# Mutating a nanobody against barstar

The target is barstar (barnase inhibitor) from Lachnospiraceae: MKNVLLSADGDIKVYSVPDIVEKNLEKIADEFSFEGGLFDVEDFIDWLNKYKYPYKKSVYIETIGCVGDVDELPDQYKNCKWYNF

The starting nanobody, numbered sequentially along its chain: DVQLVESGGGLVQAGGSLRVSCAASGRTSRVKGMGWFRQAPGKEREFVAAINLIFGSTYYADSVKGRFTISRDSAKNTVYLQMNSLKPEDTAVYYCAATRLHVNRGVLEEDDYSYWGQGTQVTVSS

Backbone model:
């Protein structure tokens, strides 16, 4: 399990996801979002947990809000992958 | 989809300079980062430099720090790599890459980039 940052033009949320999801974060998030429509970070996580990785669930950690630069992220998250929907 | 076209590769003498460019077209509005990778014959493709297109932060491989500069022209969706003090070891095919991830120190592997150009050859003669 590894931490990733997820946002949808709003607050940045931290999730613990399976290592394979973190490694392939762009491709997996693109797969979910490519069909279009309105969705949020929670919709993506529900999709992962129900359809992709039901036996190794992704878990909400915290919300860290918005930042004006990557250097404004808390130190523990500065090297985490970050996808914005 | 996003299409990437590199240009500006060529032959240059050691100690010289060269600038390569990458033009992005198509669905670029959600592209958050662009970067450069290179592959020498018989070697794995390696990270060179990347830029966060939203915040402007830049990242470099240790082997090119102080010699190479990545920059952008956001009005034309073009990214540049200025290569100074070139060495024969810099000889490679240089690939432009793009990602929808925010570029930071955790987004420096080729698996983090979904869109790739065909590459441009840079040859540094001794």
């Amino acid at each position: 399990m590894k931490n990733v940052l997820l946002s949808a033009d709003g607050d940045i949320k931290v999730y613990s996801v399976p290592d394979i999801v973190e490694k392939n974060l762009e491709k997996i998030a693109d797969e979910f979002s490519f069909e279009g429509g309105l969705f949020d970070v929670e919709d993506f996580i529900d999709w992962l947990n129900k359809y992709k990785y039901p036996y190794k669930k992704s878990v909400y950690i915290e919300t860290i809000g918005c930042v004006g630069d990557v250097d404004e992220l808390p130190d523990q998250y500065k090297n985490c992958k970050w996808y914005n929907f | 989809d996003v299409q990437l076209v590199e240009s500006g590769g060529g032959l240059v003498q050691a100690g010289g300079s060269l600038r390569v460019s990458c033009a992005a077209s198509g669905r670029t509005s959600r592209v958050k980062g662009m970067g450069w990778f290179r592959q020498a014959p018989g070697k794995e493709r390696e990270f060179v430099a990347a830029i966060n297109l939203i915040f402007g932060s830049t990242y470099y491989a240790d082997s090119v720090k102080g010699r190479f500069t990545i920059s952008r022209d956001s009005a034309k969706n073009t990214v540049y790599l200025q290569m100074n003090s070139l060495k024969p070891e810099d000889t490679a095919v240089y690939y432009c890459a793009a990602t929808r991830l925010h570029v930071n120190r955790g987004v420096l592997e080729e698996d983090d980039y979904s869109y790739w150009g065909q590459g441009t050859q840079v040859t540094v003669s001794s």

Every structure and binding effect described here is a computed prediction, however plausible, and none has been measured.

## Val107Thr

Val107Thr, in CDR3, is predicted to strengthen binding. Threonine rests against the target's Lys81 as valine did, while the nanobody's Ser57 loses a hydrogen bond to the target's Asp69. A similarly shaped but more polar side chain may suit a charged neighbor, though the contacts show no clear source for the gain. This design becomes the current lead.

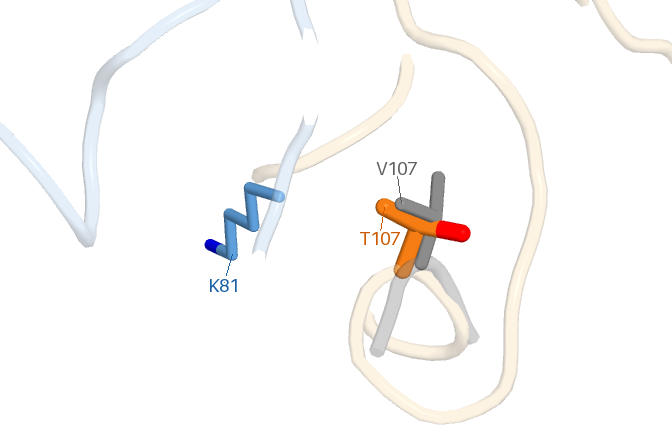
Val107Thr beside the target's Lys81, with the old side chain gray, the new one orange and target residues blue. Only one of the repeated predictions is pictured each time, with dashes for its possible hydrogen bonds; only those that persist from model to model count as bonds in the text.

## Leu101Lys

With Leu101Lys in CDR3, predicted affinity decreases sharply. Leucine nestles against the target's Leu25, Glu26 and Tyr83, whereas the lysine variant cannot be placed reliably on the target. Despite the nearby acid, this spot probably needs a hydrophobic side chain, since burying a charge against leucine and tyrosine is costly. Leu101 stays.

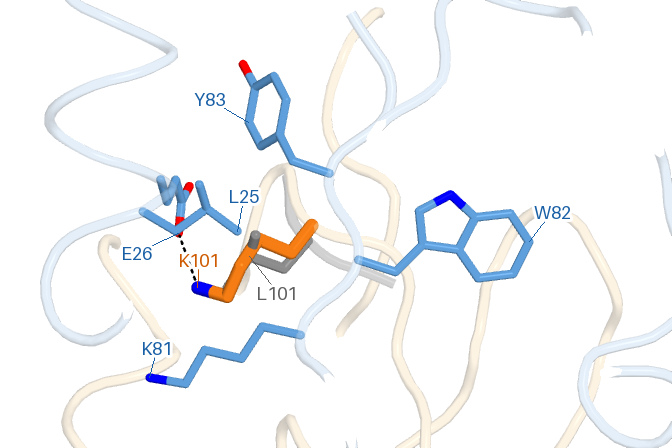
Leu101Lys with the target's Leu25, Glu26, Lys81, Trp82 and Tyr83.

## His102Gly and Asp111Glu

The CDR3 pair His102Gly and Asp111Glu is predicted to bind far worse, and no dependable complex emerges. In the current lead, His102 lies against the target's Trp82 and shares a backbone-to-backbone hydrogen bond with it, while Asp111 forms a salt bridge with the target's Lys23. Glycine removes the ring and loosens the backbone, making it the likelier cause, though the two mutations are not separated here.

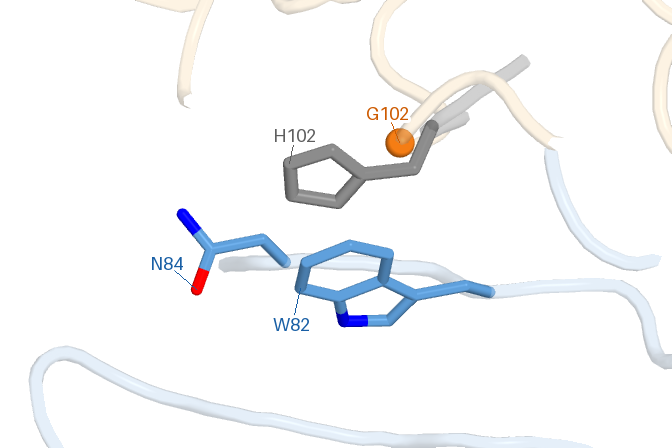
His102Gly near the target's Trp82 and Asn84.

## Arg100Gln

Arg100Gln, in CDR3, leaves predicted affinity about the same. Glutamine keeps the backbone hydrogen bond and packing with the target's Glu26, and trades arginine's salt bridge to the target's Asp30 for hydrogen bonds to Asp30 and Tyr83. Neutral polar contacts can apparently stand in for the charge pair. The current lead keeps arginine.

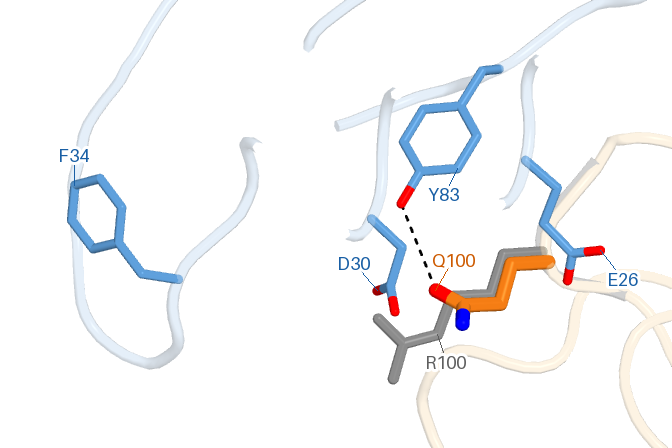
Arg100Gln among the target's Glu26, Asp30, Phe34 and Tyr83.

## His102Asn and Ser114Ala

Together, His102Asn and Ser114Ala in CDR3 are predicted to destabilize the complex severely, leaving its arrangement uncertain. Asparagine is polar like histidine but has no ring to lay against the target's Trp82. Alanine lacks the hydroxyl with which Ser114 hydrogen bonds to the target's Glu26. Either loss could contribute, and neither mutation is kept.

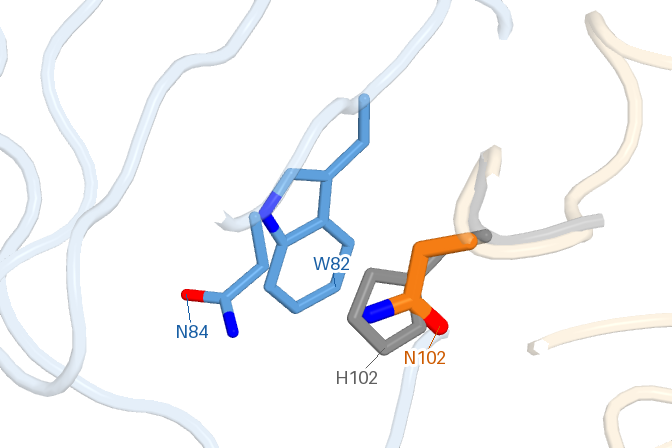
His102Asn alongside the target's Trp82 and Asn84.

## Ser57Asn and Arg100Lys

Ser57Asn in CDR2 with Arg100Lys in CDR3 comes out ahead in the prediction. Serine only grazes the target's Val70, while the longer asparagine packs against it. Lysine preserves the backbone hydrogen bond to the target's Glu26 and the salt bridge to Asp30, and its packing shifts from Glu26 to Tyr83. The nanobody's Tyr115 also gains a hydrogen bond to that same Asp30. A closer fit at either site could explain the gain, and both mutations enter the current lead.

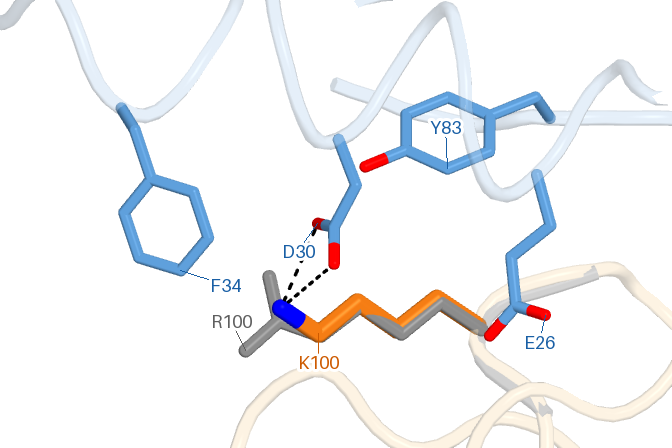
Arg100Lys with the target's Glu26, Asp30, Phe34 and Tyr83.

## Arg30Gln and Thr99His

Predicted affinity decreases with Arg30Gln in CDR1 and Thr99His in CDR3. The nanobody's Arg30 reaches the backbone of the target's Asn84 and leans on Phe85, but the shorter glutamine finds no lasting partner. Histidine gives up threonine's hydrogen bond to the target's Glu26. The nanobody's Phe55, Lys100 and Ser114 lose contacts too, suggesting that the pair disturbs how the whole binder sits. Both are dropped.

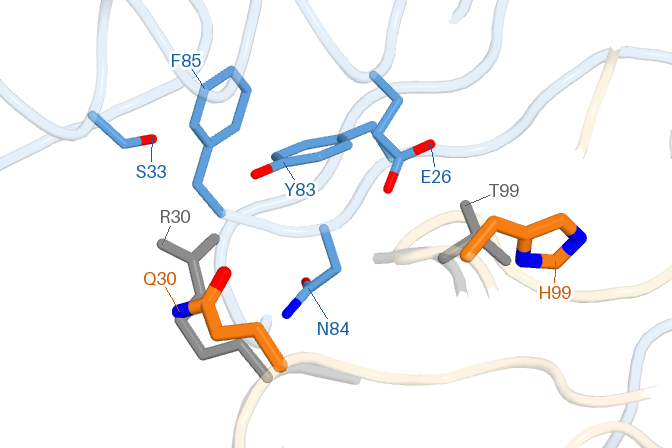
Arg30Gln and Thr99His with the target's Glu26, Ser33, Tyr83, Asn84 and Phe85.

## Lys100Arg and His102Ser

Combining Lys100Arg and His102Ser in CDR3 is predicted to weaken binding greatly, and the modelled placement becomes unreliable. Arginine has already bridged to the target's Asp30 from this position in earlier designs, so suspicion falls on serine. It is probably too small to cover the target's Trp82 as histidine does. The current lead is unchanged.

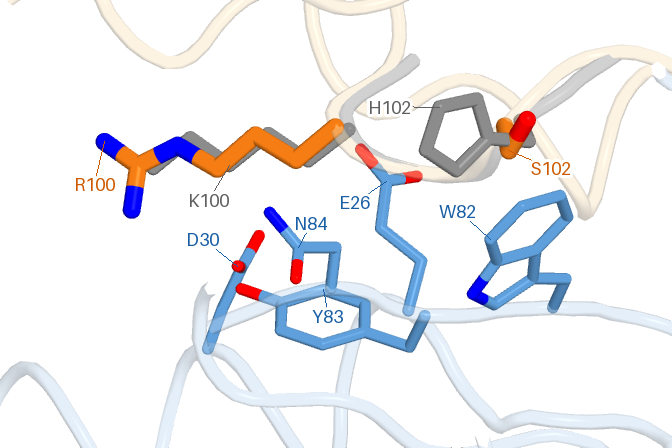
Lys100Arg and His102Ser near the target's Glu26, Asp30, Trp82, Tyr83 and Asn84.

## Arg105Glu and Ser114Ala

Arg105Glu with Ser114Ala, both in CDR3, comes out behind in the prediction. Residue 105 merely brushes the target's Asn79 with either charge. Ala114 keeps the backbone hydrogen bond to the target's Glu26 and replaces the side-chain bond with packing. Either that trade or the charge reversal could be responsible, and neither is kept. The complex stays well defined with Ala114, which points to His102Asn as the main problem in their earlier pairing.

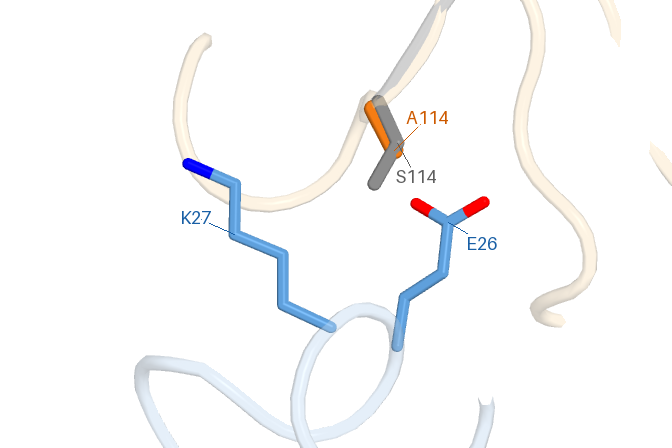
Ser114Ala next to the target's Glu26 and Lys27.

## Lys100Glu and Gly106Pro

The design carrying Lys100Glu and Gly106Pro in CDR3 is predicted to bind much worse, with no trustworthy docking arrangement. Glutamate puts a negative charge where lysine paired with the target's Asp30, close to Glu26 as well, so repulsion is likely. Proline may also strain the loop where Gly106 skims the target's Asn79 and Lys81. Both are discarded.

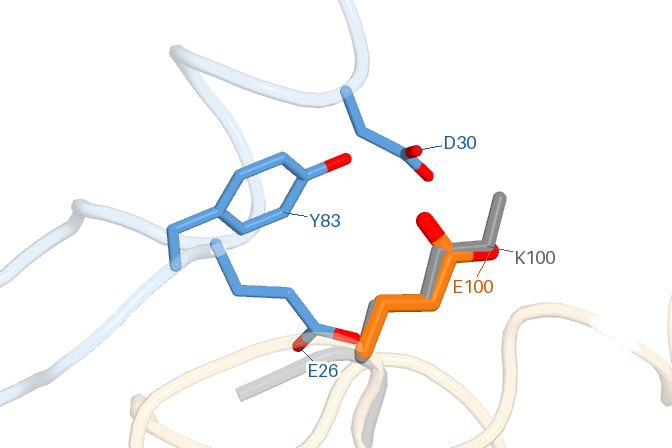
Lys100Glu, laid onto the earlier design's pose, with the target's Glu26, Asp30 and Tyr83.

## His102Arg and Asp111Gly

His102Arg and Asp111Gly, in CDR3, are predicted to weaken binding. Arginine keeps both the backbone bond and the packing with the target's Trp82, and adds contact with Asn84 and a salt bridge to Asp9. Its bulk may preserve the fit where smaller replacements did not.

Gly111, however, gives up the salt bridge to the target's Lys23. Elsewhere, the nanobody's Arg30 gains a salt bridge to the target's Asp30, while its Phe55, Lys100 and Asn104 each lose a contact. The losses seem to outweigh the new charge pairs, and the current lead stands.

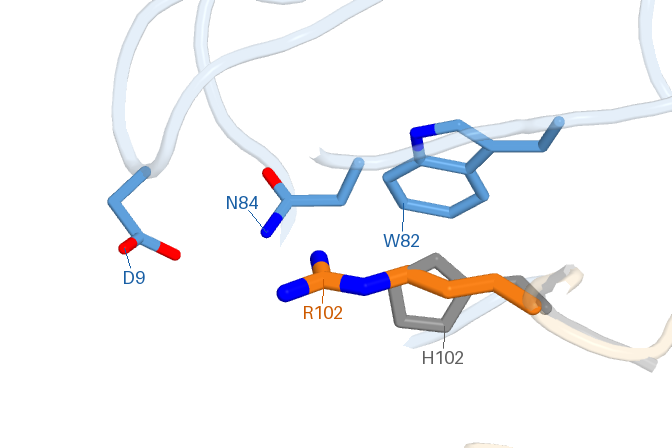
His102Arg with the target's Asp9, Trp82 and Asn84.

## Asn52Asp and Ser114Gly

Predicted affinity increases with Asn52Asp in CDR2 and Ser114Gly in CDR3. Residue 52 goes from a glancing touch on the target's Val70 to no persistent contact. Gly114 retains only the backbone hydrogen bond to the target's Glu26, so serine's hydroxyl appears dispensable. These contacts do not explain the gain, and neither mutation can be credited alone. Both join the current lead.

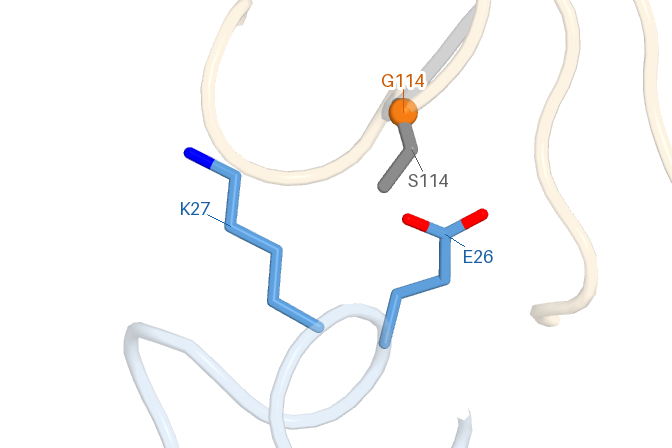
Ser114Gly beside the target's Glu26 and Lys27.

## Asp112Glu

Asp112Glu, in CDR3, is predicted to destabilize the complex markedly. Glutamate keeps the salt bridge to the target's Lys81 and even packs against it, but the nanobody's Thr107 loses its own contact with that lysine. Lys100 picks up packing on the target's Glu26. The extra methylene may disrupt the arrangement around Lys81, although such modest shifts hardly account for so large a drop. Asp112 stays.

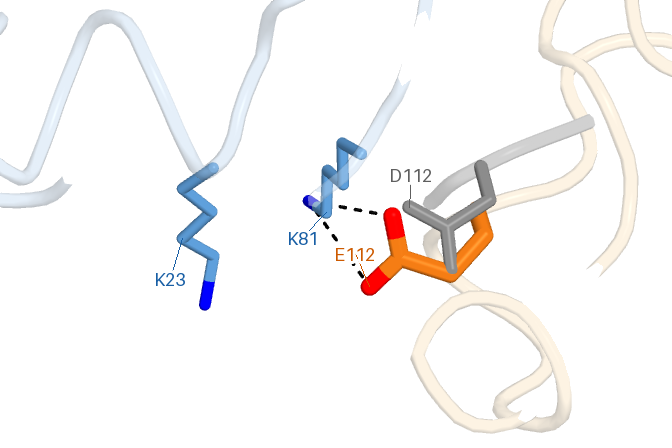
Asp112Glu with the target's Lys23 and Lys81.

## Asn104Asp and Thr107Ile

Asn104Asp plus Thr107Ile, in CDR3, falls far behind in the prediction and yields no convincing complex. Asn104 hydrogen bonds to the backbone of the target's Lys78 and Cys80 and rests on Asn79. Aspartate has the same shape but cannot donate hydrogen bonds to backbone carbonyls, a plausible reason for the drop. Isoleucine could also crowd the target's Lys81. Neither is retained.

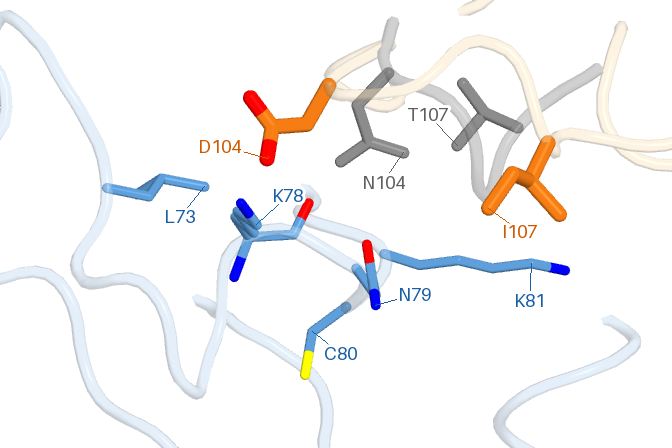
Asn104Asp and Thr107Ile with the target's Leu73, Lys78, Asn79, Cys80 and Lys81.

## Gly106Leu and Asp112Thr

With Gly106Leu and Asp112Thr in CDR3, predicted affinity decreases steeply and the nanobody's position becomes uncertain. Threonine cannot supply aspartate's salt bridge to the target's Lys81. Leucine adds bulk where glycine passes close to the target's Asn79 and Lys81, and may restrict the loop's bend. Either could be to blame, and both are dropped.

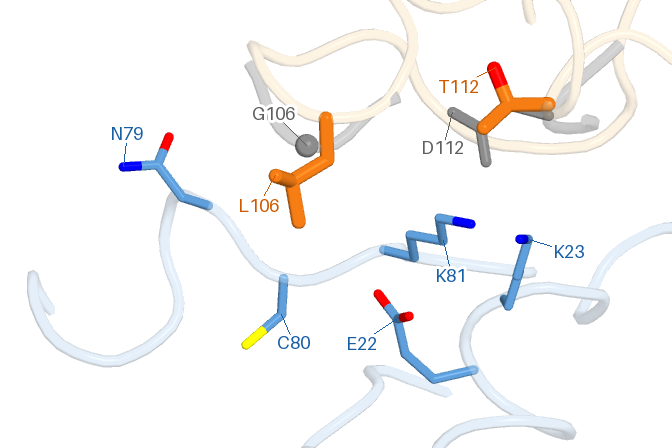
Gly106Leu and Asp112Thr near the target's Glu22, Lys23, Asn79, Cys80 and Lys81.

## Asn104Arg and Tyr115Thr

The CDR3 mutations Asn104Arg and Tyr115Thr are predicted to bind worse as a pair. Arginine still hydrogen bonds to the backbone of the target's Lys78 and Cys80, adds Tyr77, and packs against Lys78 and Trp82 instead of Asn79. Thr115 loses tyrosine's hydrogen bond to the target's Asp30. That loss, or the cost of pinning down a flexible arginine, may offset the added contacts. The current lead holds.

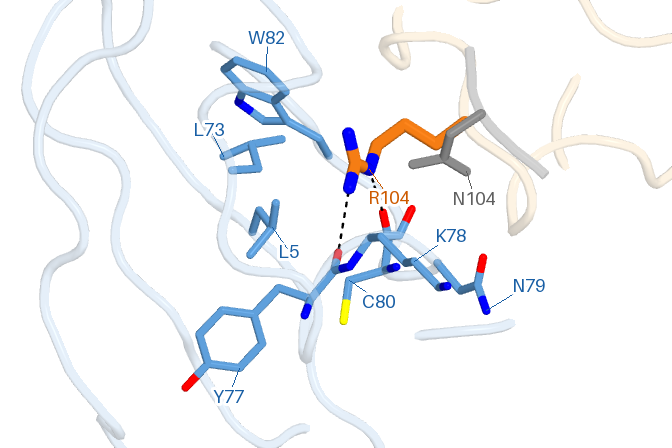
Asn104Arg among the target's Leu5, Leu73, Tyr77, Lys78, Asn79, Cys80 and Trp82.

## Thr99Asp

Thr99Asp, in CDR3, is predicted to weaken binding drastically, leaving no reliable model of the complex. In the current lead, Thr99 only just reaches the target's Glu26. Aspartate would bring a like charge next to that acid, so repulsion is the natural inference. Even a position with little contact can limit which side chains fit, and threonine stays.

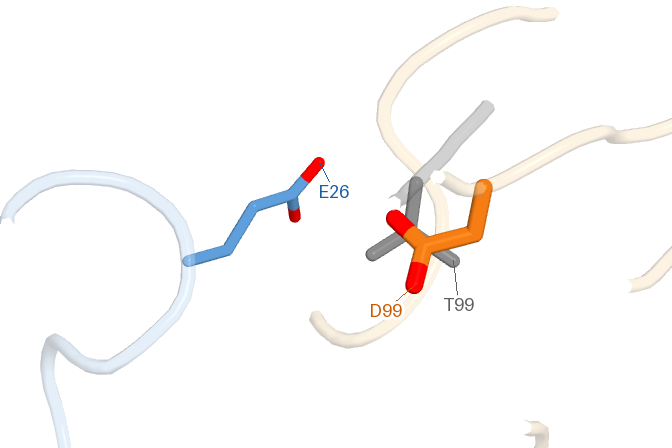
Thr99Asp beside the target's Glu26.

## Asp111Glu and Tyr115Val

Asp111Glu with Tyr115Val, both in CDR3, is predicted to stabilize the complex. Glu111 packs against the target's Lys23 in place of aspartate's salt bridge, and Val115 gives up the hydrogen bond to the target's Asp30. The nanobody's Arg30 gains one to the target's Tyr83. The source of the gain is unclear, but neither lost bond appears essential. Glu111's presence here also supports blaming His102Gly for their earlier result. This becomes the current lead.

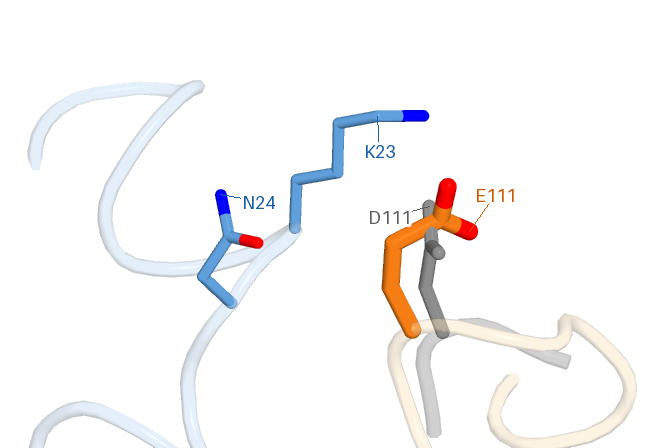
Asp111Glu with the target's Lys23 and Asn24.

## Gly106Glu and Asp112Val

Gly106Glu and Asp112Val, in CDR3, come out far behind in the prediction, with no settled placement on the target. Valine removes the charge that pairs with the target's Lys81. Putting an acid at nearby position 106 does not rescue the design, and losing glycine's flexibility may do harm of its own. Neither is carried forward.

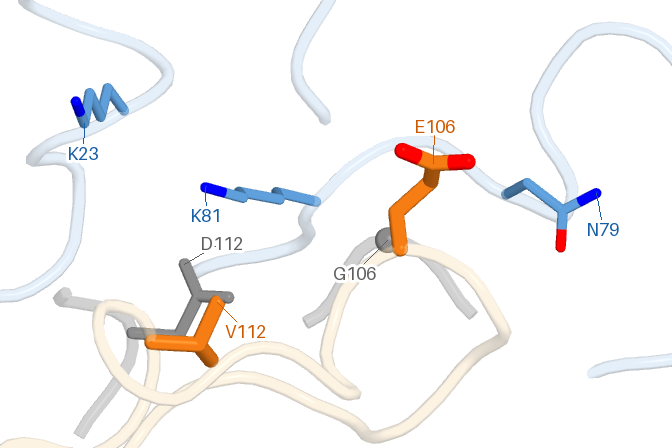
Asp112Val and Gly106Glu near the target's Lys23, Asn79 and Lys81.

## What this target wants from a binder

The best design carries Asn52Asp, Ser57Asn, Arg100Lys, Val107Thr, Asp111Glu, Ser114Gly and Tyr115Val, and is predicted to bind far better than the starting nanobody.

Its sequence is: DVQLVESGGGLVQAGGSLRVSCAASGRTSRVKGMGWFRQAPGKEREFVAAIDLIFGNTYYADSVKGRFTISRDSAKNTVYLQMNSLKPEDTAVYYCAATKLHVNRGTLEEEDYGVWGQGTQVTVSS

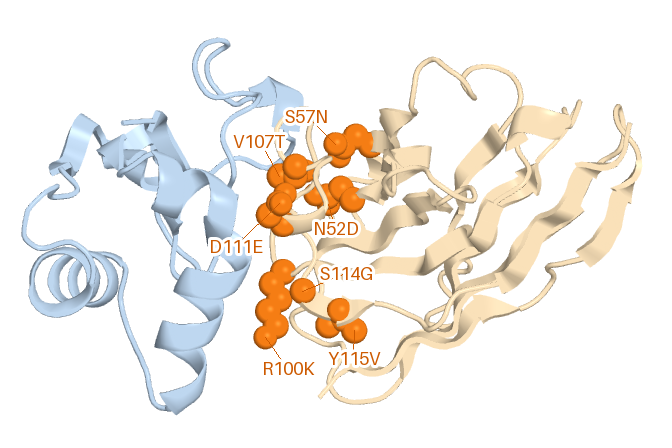
The final complex, with the target pale blue, the nanobody pale orange and side chains that differ from the start as orange spheres.

The predictions favor an interface carried mainly by CDR3. Position 101 wants a hydrophobic side chain such as leucine against the target's Leu25 and Tyr83. Position 102 does best with histidine, covering the target's Trp82 and pairing with its backbone. Position 104 suits a hydrogen-bond donor, preferably asparagine, for the backbone of the target's Lys78 and Cys80. Position 100 takes a positive or neutral polar side chain facing the target's Asp30, with lysine in the best design. The target's Lys81 is best met by aspartate at 112 and threonine at 107.

Around this core, the nanobody's Phe55 covers the target's Gly68, Asp69, Val70 and Trp82, though it was never varied. Asn57 adds packing on the target's Val70, and Arg30 reaches the target's Tyr83. Positions 111, 114 and 115 can give up side-chain bonds in designs with better predicted affinity.

The predictions argue against acids near the target's Glu26 and Asp30, lysine at 101, and even the conservative swap to glutamate at 112. Small side chains at 102 and replacements for Gly106 also look risky, although those were only tested alongside other mutations.